Substitutions in an antibody Fv directed at a GIY-YIG domain protein

The target was a GIY-YIG domain-containing protein from Bacteroidota, with the sequence: MTGFFVYILISSRDSSFYIGQTNNLDDRLKRHNSGHEKYTRNKGPWNIFWYTKVPSRSEAMKLERKLKNVKSRARIIAFVEQNRSVGPAA

The starting antibody Fv, numbered sequentially along each chain, was: VH: QVQLVQSGAEVKKPGSSVKVSCKTSGGTFIIIIVNWVRQAPGQGPEWMGRVNISSGITNYAQKFQGRITITADKSTSTAYMELSSLTSEDTAIYYCARPEGRFPFGALGYWGQGTLVTVSS VL: QSVLTQPPSASGTPGQRVTISCSGSSSNIGLFGVNWYQHLPGTAPKLLMSSNNKRQSGVPARFSGSKSGTSASLAISGLRSEDEADYYCASADLNKLATVFGGGTKLTVL

Folding the sequences together gives this model.
């Protein structure tokens, strides 16, 4: 199923975060773990740390930018904790 | 509603392997993560590992590295946990469980019924 | 050895308040908080609390939770005989990329 998604990955190698957006979350995760993505190459395996579906590509890009501008691991984790209890996104 | 249904109880000899299945259904989550937790008599729960059903990506607890293999079949929405080189210390109830919400590392809100594995000679 | 530390037992009489502690570290409870499970013999564990103090559906208000730094607490007020169970704390752990559990607390209602 396609849609608009924002996601956070965590590296098994060094616990670093990667933030992205996609219209196909499953396919994108496979690409990150196959070494086809420049910024995540050599830090796999990558795990989904958090994700959400959003109503549009514009909203996905907006949320992705917001999350990337958070330069603190503690703030990323706090965001995830504040947003973890919601069921599947519309 | 999320459901997890596990395979039946097993009796195994030391040195052998066991493979427990966990078929999951329900919910509208795009990413399905199945965790494996066991509990031996008189012991607290032990997290063994997890798998992303779609990608097959796993994480294993260090204690079980080298003996555990967790796999998934996306087409049947089924996860499998295989534990090799069994000893009597592996006698336990084995559970599969899924996190609630969008946080795959989060609280395990949905649990299978458990699979008793007894290891005896 | 369990990653999170709980007292092995606790007890109280009906109507009393009982508190169960859970001690962790900066890589688990300090970052992610705590989840609490109730485990009755012959059944699967049941999630009681997530995110320190968020009661799950159907959990009575007499169950409450708190977190301070790397430690957490589950409190049961108005203790009832049906509260007799094993109670486990759990958290995510950033360094292990795992779920970590306490060793459990056996609650006896006298």
């Amino acid at each position: 199923m396609t849609g608009f998604f924002v996601y956070i990955l965590i590296s098994s190698r060094d616990s670093s975060f990667y933030i992205g957006q996609t219209n196909n979350l499953d396919d994108r995760l496979k690409r990150h773990n196959s070494g086809h993505e420049k910024y995540t190459r050599n830090k796999g395996p990558w795990n989904i740390f958090w994700y959400t579906k959003v109503p549009s590509r514009s909203e996905a890009m907006k949320l992705e930018r917001k999350l990337k501008n958070v330069k603190s691991r503690a703030r990323i984790i706090a965001f995830v904790e504040q947003n973890r209890s919601v069921g599947p996104a519309a | 509603q999320v459901q997890l249904v596990q395979s039946g109880a097993e009796v195994k000899k030391p040195g052998s392997s066991v493979k427990v299945s966990c078929k999951t259904s329900g919910g509208t989550f795009i990413i399905i993560i199945v965790n494996w937790v066991r509990q031996a008599p008189g012991q607290g729960p032990e997290w063994m590992g997890r798998v992303n059903i779609s990608s097959g990506i796993t994480n294993y607890a260090q204690k079980f590295q080298g003996r555990i293999t967790i796999t998934a079949d996306k087409s049947t929405s089924t996860a499998y946990m295989e534990l090799s080189s069994l000893t009597s210390e592996d006698t336990a109830i084995y559970y599969c469980a899924r996190p609630e919400g969008r946080f795959p590392f989060g609280a395990l809100g949905y649990w299978g019924q458990g699979t008793l594995v007894t290891v005896s000679s | 050895q369990s990653v999170l530390t709980q007292p092995p037992s606790a007890s109280g009489t009906p109507g009393q308040r009982v508190t169960i502690s859970c001690s962790g570290s900066s890589s688990n409870i300090g970052l992610f908080g705590v989840n609490w499970y109730q485990h009755l013999p012959g059944t699967a564990p049941k999630l009681l609390m997530s995110s320190n103090n968020k009661r799950q559906s159907g959990v009575p208000a007499r169950f409450s939770g708190s977190k301070s730094g790397t430690s957490a607490s589950l409190a049961i007020s108005g203790l009832r005989s049906e509260d007799e169970a094993d109670y486990y704390c759990a958290s995510a752990d950033l360094n292990k990329l795992a779920t970590v559990f306490g060793g459990g607390t056996k609650l006896t209602v006298l």

Every structure and every effect on binding described here came from computation, not from experiment.

The first candidate carried heavy N52G in CDR-H2, where Asn52 had only grazed target Leu29 and Ile48. In the prediction, this substitution seemed to hurt binding, and the starting design remained the current lead. The complex could not be modeled with confidence, so no contacts were available to explain the result.

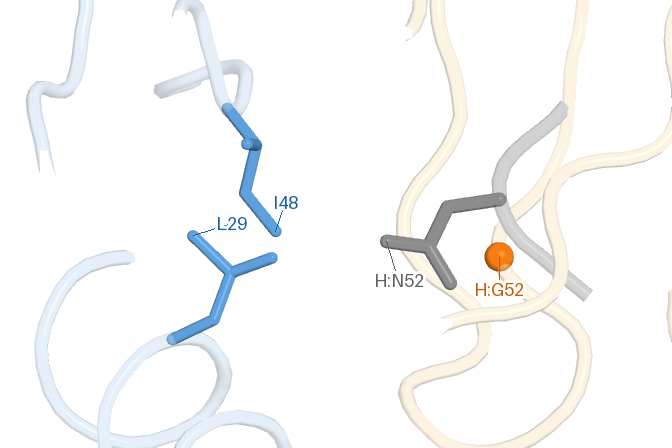
Heavy N52G beside target Leu29 and Ile48, with the old residue in gray, the new in orange and the target's in blue. In every panel, a dashed line is a polar contact in that particular model; the text goes by what most predictions agree on, which may be fewer bonds.

Heavy N52Q replaced the same lightly engaged asparagine with a longer amide. Incorporating it was predicted to boost affinity, and this candidate became the current lead. Gln52 brushed target Asp26 as well as Leu29 and Ile48, and heavy Ser54 gained a hydrogen bond to Asp26. The extra reach may have settled the loop against the target in a way glycine could not.

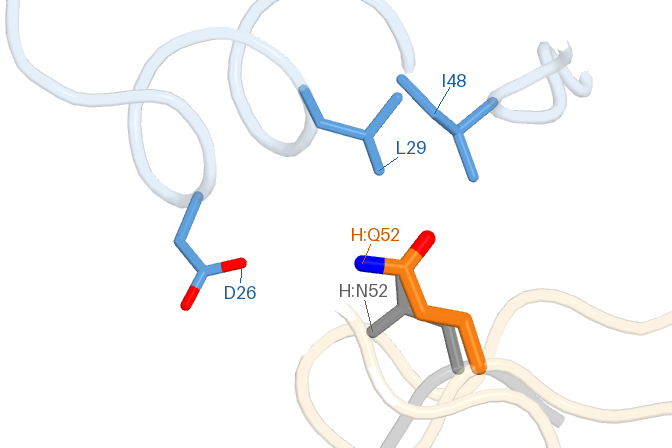
Heavy N52Q with target Asp26, Leu29 and Ile48.

Heavy I57L altered a CDR-H2 residue that had rested against target Leu29 and Asn33. As modeled, it appeared to leave binding essentially unaffected, and it was not kept. Leu57 lay against target Asn47 instead, while heavy Phe105 lost contact with target Ile10, suggesting an exchange of arrangements of similar worth.

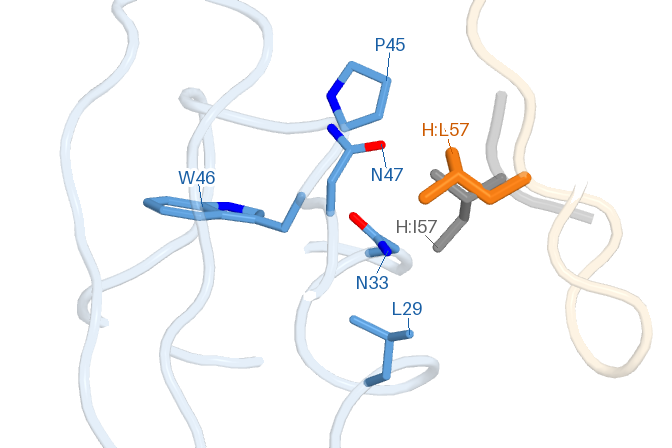
Heavy I57L with target Leu29, Asn33 and Asn47.

Heavy T58V removed the hydroxyl from the neighboring threonine, which had scarcely reached target Asn47. With it, the binder was expected to hold the target much as before, and the current lead stood. Val58 made no lasting contact, so the position probably contributed little.

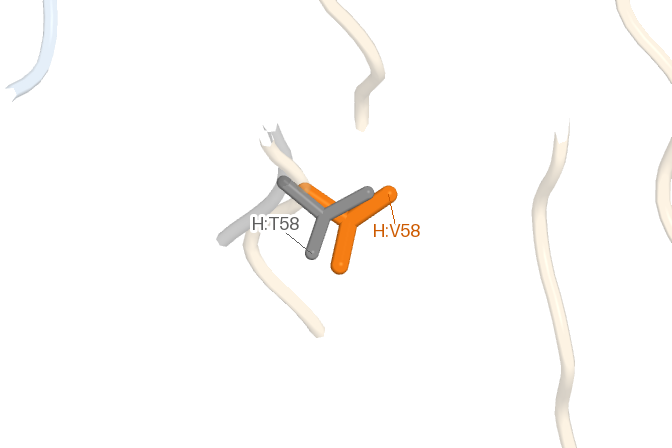
Heavy T58V, with no target residue near enough to be drawn.

Light L97H changed a CDR-L3 leucine that had packed against target Ile10 and Ser12. Predicted affinity after the substitution was reduced, and leucine was retained. His97 kept those contacts and hydrogen-bonded to target Ser15, while heavy Asn59 gained a hydrogen bond to target Ser12. These gains did not explain the decline, although a polar ring may have suited Ile10 less well than leucine.

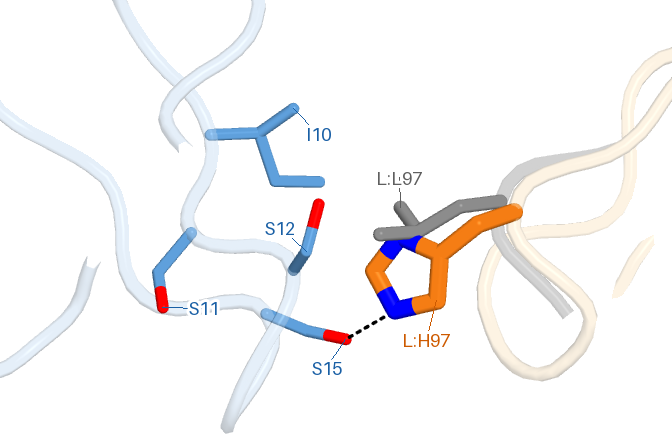
Light L97H with target Ile10, Ser11, Ser12 and Ser15.

Heavy P104L replaced a CDR-H3 proline lying on target Ile48 and Phe49. For this variant the computed affinity improved, and it became the current lead. Leu104 packed against Phe49 and formed a backbone-to-backbone hydrogen bond with it. Heavy Arg102 made a similar bond to target Tyr51 and light Leu94 reached Phe49, although Arg102 lost its bond to target Thr52 and heavy Phe105 left target Ile10. Proline lacks an amide hydrogen, so its removal probably helped the loop pair with the target strand.

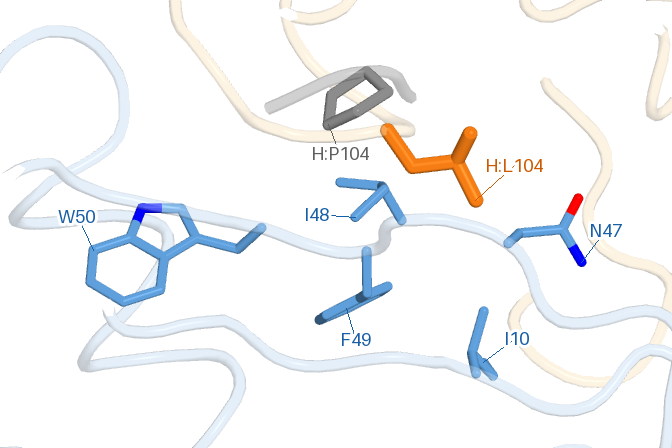
Heavy P104L with target Ile10 and Asn47 through Trp50.

Heavy F105E put a carboxylate in place of the adjacent aromatic ring, which had rested on target Phe49. It seemed to hurt predicted binding severely and was discarded. No reliable structure emerged, but a charge would plausibly be costly to bury against so hydrophobic a surface.

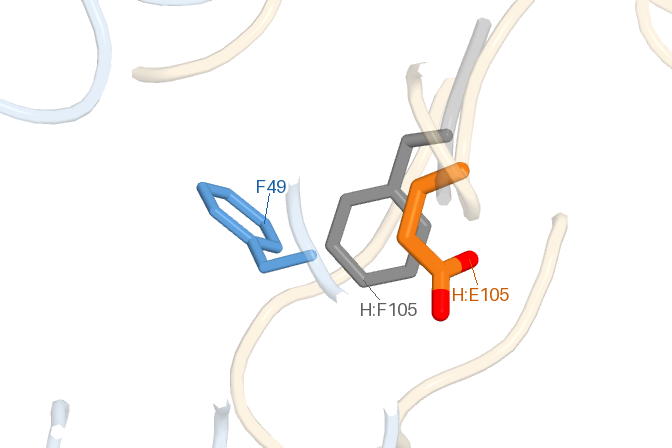
Heavy F105E with target Phe49.

Heavy R102Q neutralized a CDR-H3 arginine that had packed against target Tyr51 and hydrogen-bonded to the backbones of Tyr51, Arg84 and Ser85. Incorporating it was not predicted to alter affinity appreciably, and arginine stayed. Gln102 lost the Arg84 bond but preserved the packing and backbone pairing with Tyr51 and bonded to Ser85, which suggested that the positive charge was dispensable.

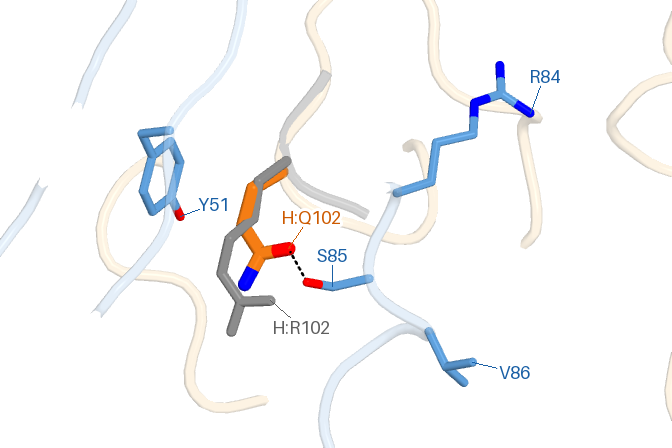
Heavy R102Q with target Tyr51, Arg84, Ser85 and Val86.

The next candidate combined heavy F29M + light S50T + light L94I. Heavy Phe29 had grazed target Tyr51, and the light framework residue Ser50 had no stable contact. Light Leu94 had lain against target Ile10, Phe17 and Phe49, with a backbone hydrogen bond to Ser15. The modeled combination appeared to leave binding about the same and was set aside. Ile94 added target Ile77, but contacts were otherwise preserved, as might be expected of fairly conservative exchanges.

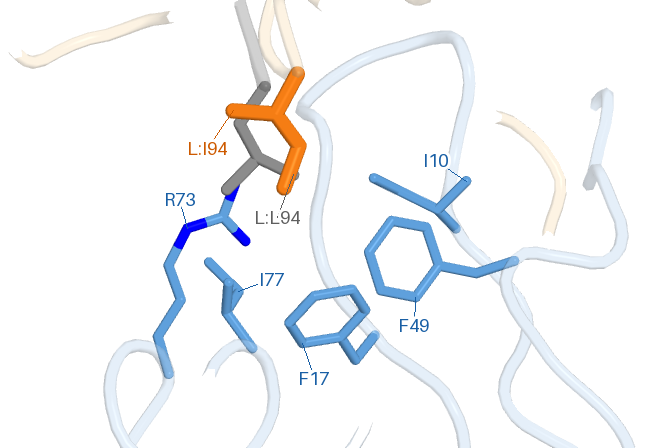
Light L94I with target Ile10, Phe17, Phe49, Arg73 and Ile77.

In heavy I53L + heavy F103L + light F32M, the original Ile53 had no steady partner, Phe103 had touched target Phe49 and Val80, and Phe32 had touched target Phe49 and Ile77. With these substitutions the binder was predicted to bind more avidly, and all three entered the current lead. Leu103 packed against target Phe49, Trp50 and Glu81, Met32 kept its predecessor's partners, and Leu53 remained unengaged. Heavy Leu104 gained target Ile48 and Tyr51 and heavy Phe105 gained Asn47, although heavy Ile31 and Arg102 lost backbone hydrogen bonds. Slimmer side chains may have let CDR-H3 fit more closely around Phe49, but no single substitution could be credited.

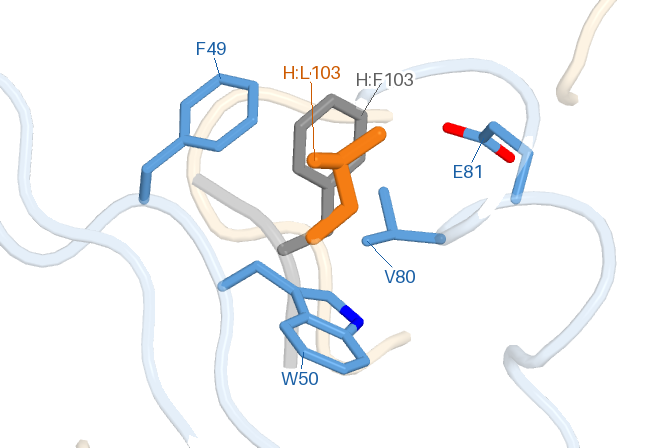
Heavy F103L with target Phe49, Trp50, Val80 and Glu81.

Heavy T28R + light M32L + light S51M followed. Thr28 had skimmed target Ala89, Met32 had covered target Phe49 and Ile77, and Ser51 had hydrogen-bonded to target Glu81. Computed affinity afterward was reduced, and the set was dropped. Arg28 only brushed the target's C-terminus, Leu32 traded Phe49 for a backbone hydrogen bond to target Arg84, and Met51 lay against target Arg84 and Ser85. Losing the Glu81 bond, along with a salt bridge from heavy Glu100 to Arg84, may have outweighed the new contacts.

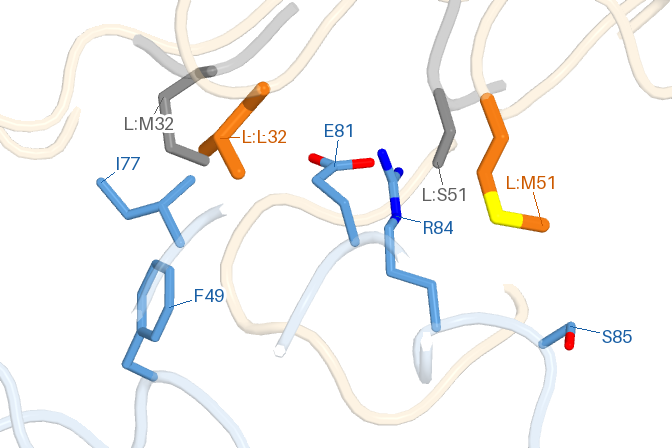
Light M32L + S51M with target Phe49, Ile77, Glu81, Arg84 and Ser85.

Heavy T28F + heavy I31L + light K54Q again changed Thr28, together with the CDR-H1 isoleucine seated on target Leu25, Ile48 and Tyr51 and a CDR-L2 lysine without a steady partner. For this variant the predicted affinity declined sharply, and the current lead stood. Phe28 met target Ala90 and Gln54 grazed target Arg84, but Leu31 no longer packed against Leu25. Heavy Leu103 exchanged target Phe49 and Glu81 for Val80, and heavy Leu104 exchanged Tyr51 for Asn47. This shift of CDR-H3 was a likely cause, though it could not be traced to one substitution.

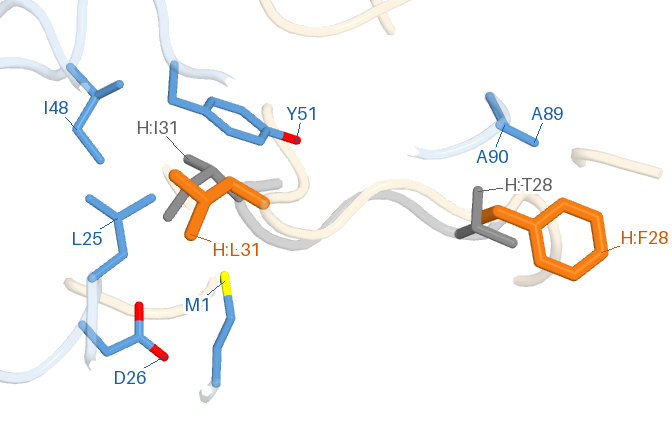
Heavy T28F + I31L with target residues including Leu25, Ile48, Tyr51 and Ala90.

Heavy R102G removed a side chain from a residue that now lay along target Tyr51 and Thr52 and bonded to the backbone of Arg84. In the model it seemed to hurt binding, and it was not adopted. Gly102 hardly reached Tyr51, heavy Leu103 left target Phe49 and Glu81, and heavy Leu104 lost its backbone bond to Phe49. Since glutamine had been tolerated earlier, the position probably needed a side chain to cover Tyr51 and steady the loop.

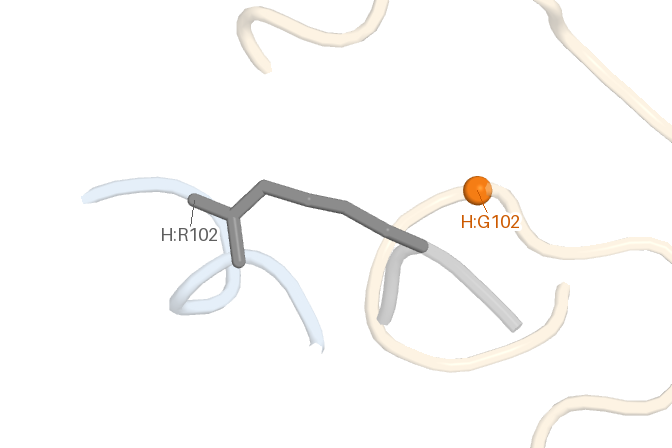
Heavy R102G, with the previous binder superimposed on the new pose and no target residue near enough to be drawn.

Light N95S shortened a CDR-L3 residue in glancing contact with target Ser15 and Arg73. Incorporating it was expected to make little difference to affinity, and it was not carried forward. Ser95 still brushed Ser15, consistent with a peripheral position.

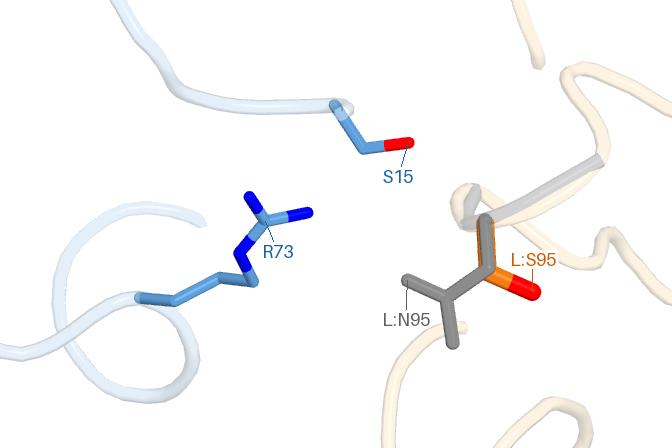
Light N95S with target Ser15 and Arg73.

Heavy I31W placed a bulky ring where isoleucine had met target Leu25, Ile48 and Tyr51. When modeled, it appeared to impair binding, and isoleucine was kept. Trp31 retained Ile48 and Tyr51 and reached target Ala89 and Ala90, but gave up Leu25. Heavy Leu103 again left target Phe49 and Glu81, and heavy Leu104 left Tyr51, suggesting that the ring displaced the neighboring loop.

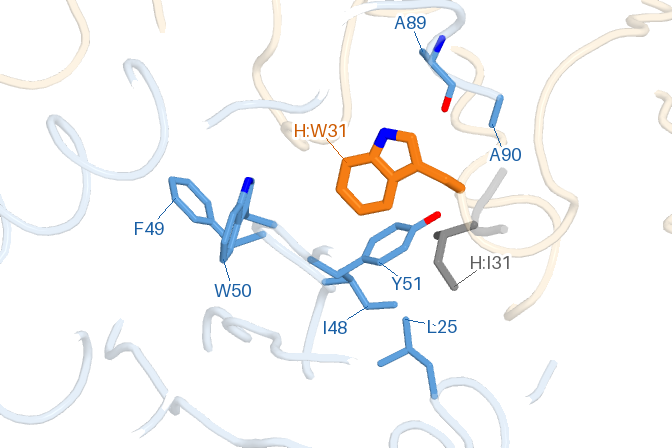
Heavy I31W with target residues including Leu25, Ile48, Tyr51 and Ala89.

Heavy I31V trimmed the same isoleucine by one carbon. With it, the binder was predicted to bind about as avidly as before, leaving the current lead in place. Val31 held target Ile48 and Tyr51, and heavy Arg102 regained its backbone pairing with Tyr51. Packing against target Leu25 was lost here too, so a compact, beta-branched shape probably mattered more than that contact.

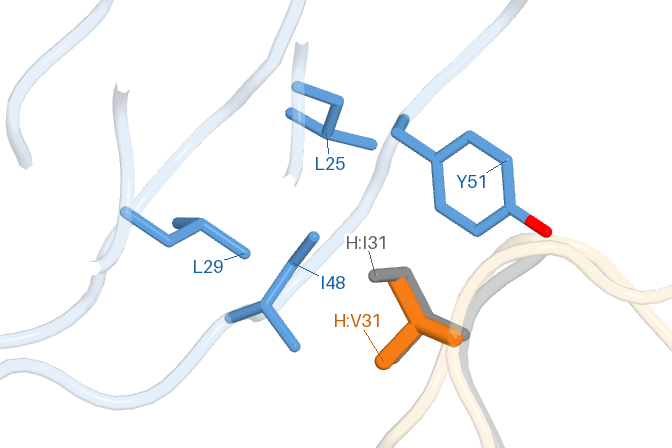
Heavy I31V with target Leu25, Leu29, Ile48 and Tyr51.

Heavy I31S + heavy I57V + light L97T changed that isoleucine along with Ile57, now only skirting target Asn33 and Pro45 through Asn47, and Leu97, which lay on target Ile10 and Ser12. Predicted affinity was greatly reduced, and the candidate was rejected. Ser31 touched target Tyr51 and Ala89 but lost Leu25 and Ile48, Val57 settled on Pro45, and Thr97 lost Ile10. Heavy Ile30 also slipped off target Phe5, and heavy Leu103 off Phe49 and Glu81. Small polar residues at hydrophobic sites were plausibly responsible, though their effects were not separated.

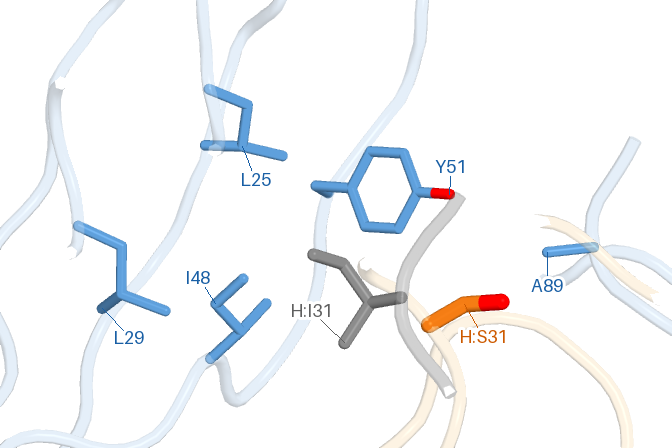
Heavy I31S with target Leu25, Leu29, Ile48, Tyr51 and Ala89.

Heavy I30M + S54Y + R102H altered each heavy-chain CDR. Ile30 had contacted target Met1, Phe5, Tyr51 and Pro88, with a backbone hydrogen bond to Tyr51. Ser54 had grazed target Asp26, and Arg102 had engaged target Tyr51, Thr52 and Arg84. For this variant the computed affinity declined steeply, and it was not kept. Met30 gained target Leu25 but lost Tyr51 and Pro88, Tyr54 found no steady partner, and His102 packed against and hydrogen-bonded to target Tyr51 and Gly87. Heavy Leu103 once more left target Phe49 and Glu81, so disturbed central packing was a likely, if unassigned, cause.

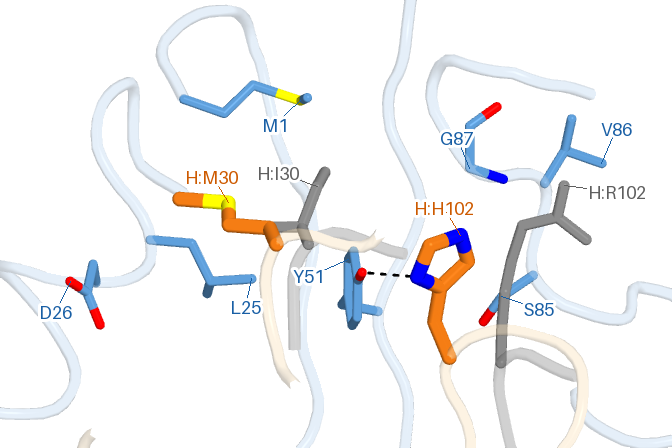
Heavy I30M + R102H with target residues including Met1, Leu25, Tyr51, Ser85 and Gly87.

The best design overall carried heavy N52Q + I53L + F103L + P104L and light F32M. Its interface was modeled with confidence, and it was predicted to bind far better than the starting antibody. Its sequence was: VH: QVQLVQSGAEVKKPGSSVKVSCKTSGGTFIIIIVNWVRQAPGQGPEWMGRVQLSSGITNYAQKFQGRITITADKSTSTAYMELSSLTSEDTAIYYCARPEGRLLFGALGYWGQGTLVTVSS VL: QSVLTQPPSASGTPGQRVTISCSGSSSNIGLMGVNWYQHLPGTAPKLLMSSNNKRQSGVPARFSGSKSGTSASLAISGLRSEDEADYYCASADLNKLATVFGGGTKLTVL

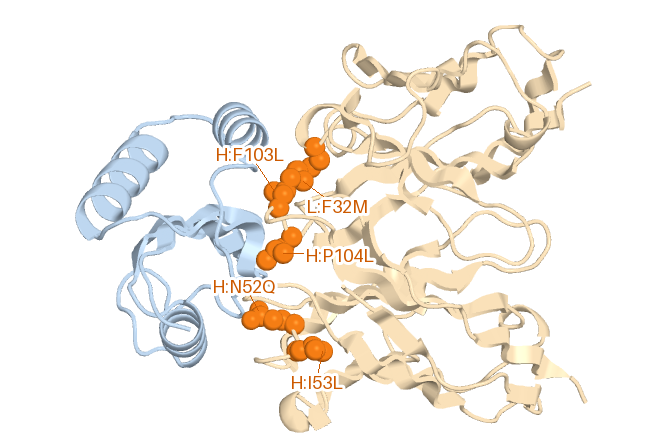
The final complex, with the target in pale blue, the binder in pale orange and the side chains that differ from the start as orange spheres.

Taken together, the predictions favored a binder that covered the target strand from Ile48 to Tyr51 with hydrophobic side chains and paired with its backbone. Target Phe49 was central, surrounded by heavy Leu103, Leu104 and Phe105 and light Met32 and Leu94. Heavy position 104 did better with leucine, which could donate a backbone hydrogen bond, than with proline. Heavy position 102 accepted a long polar side chain, charged or not, and heavy position 31 suited isoleucine or valine. Around this core, the favored design had glutamine at heavy position 52, heavy Ile30 against target Phe5 and Tyr51, and light Leu97 against target Ile10, with polar links from light Ser51 to target Glu81 and from heavy Glu100 to target Arg84.

The predictions disfavored glycine at heavy positions 52 and 102, glutamate at heavy 105, tryptophan at heavy 31 and histidine at light 97. They also disfavored combinations that drew heavy Leu103 away from target Phe49 or Glu81, and new contacts at the rim did not make up for such losses at the center.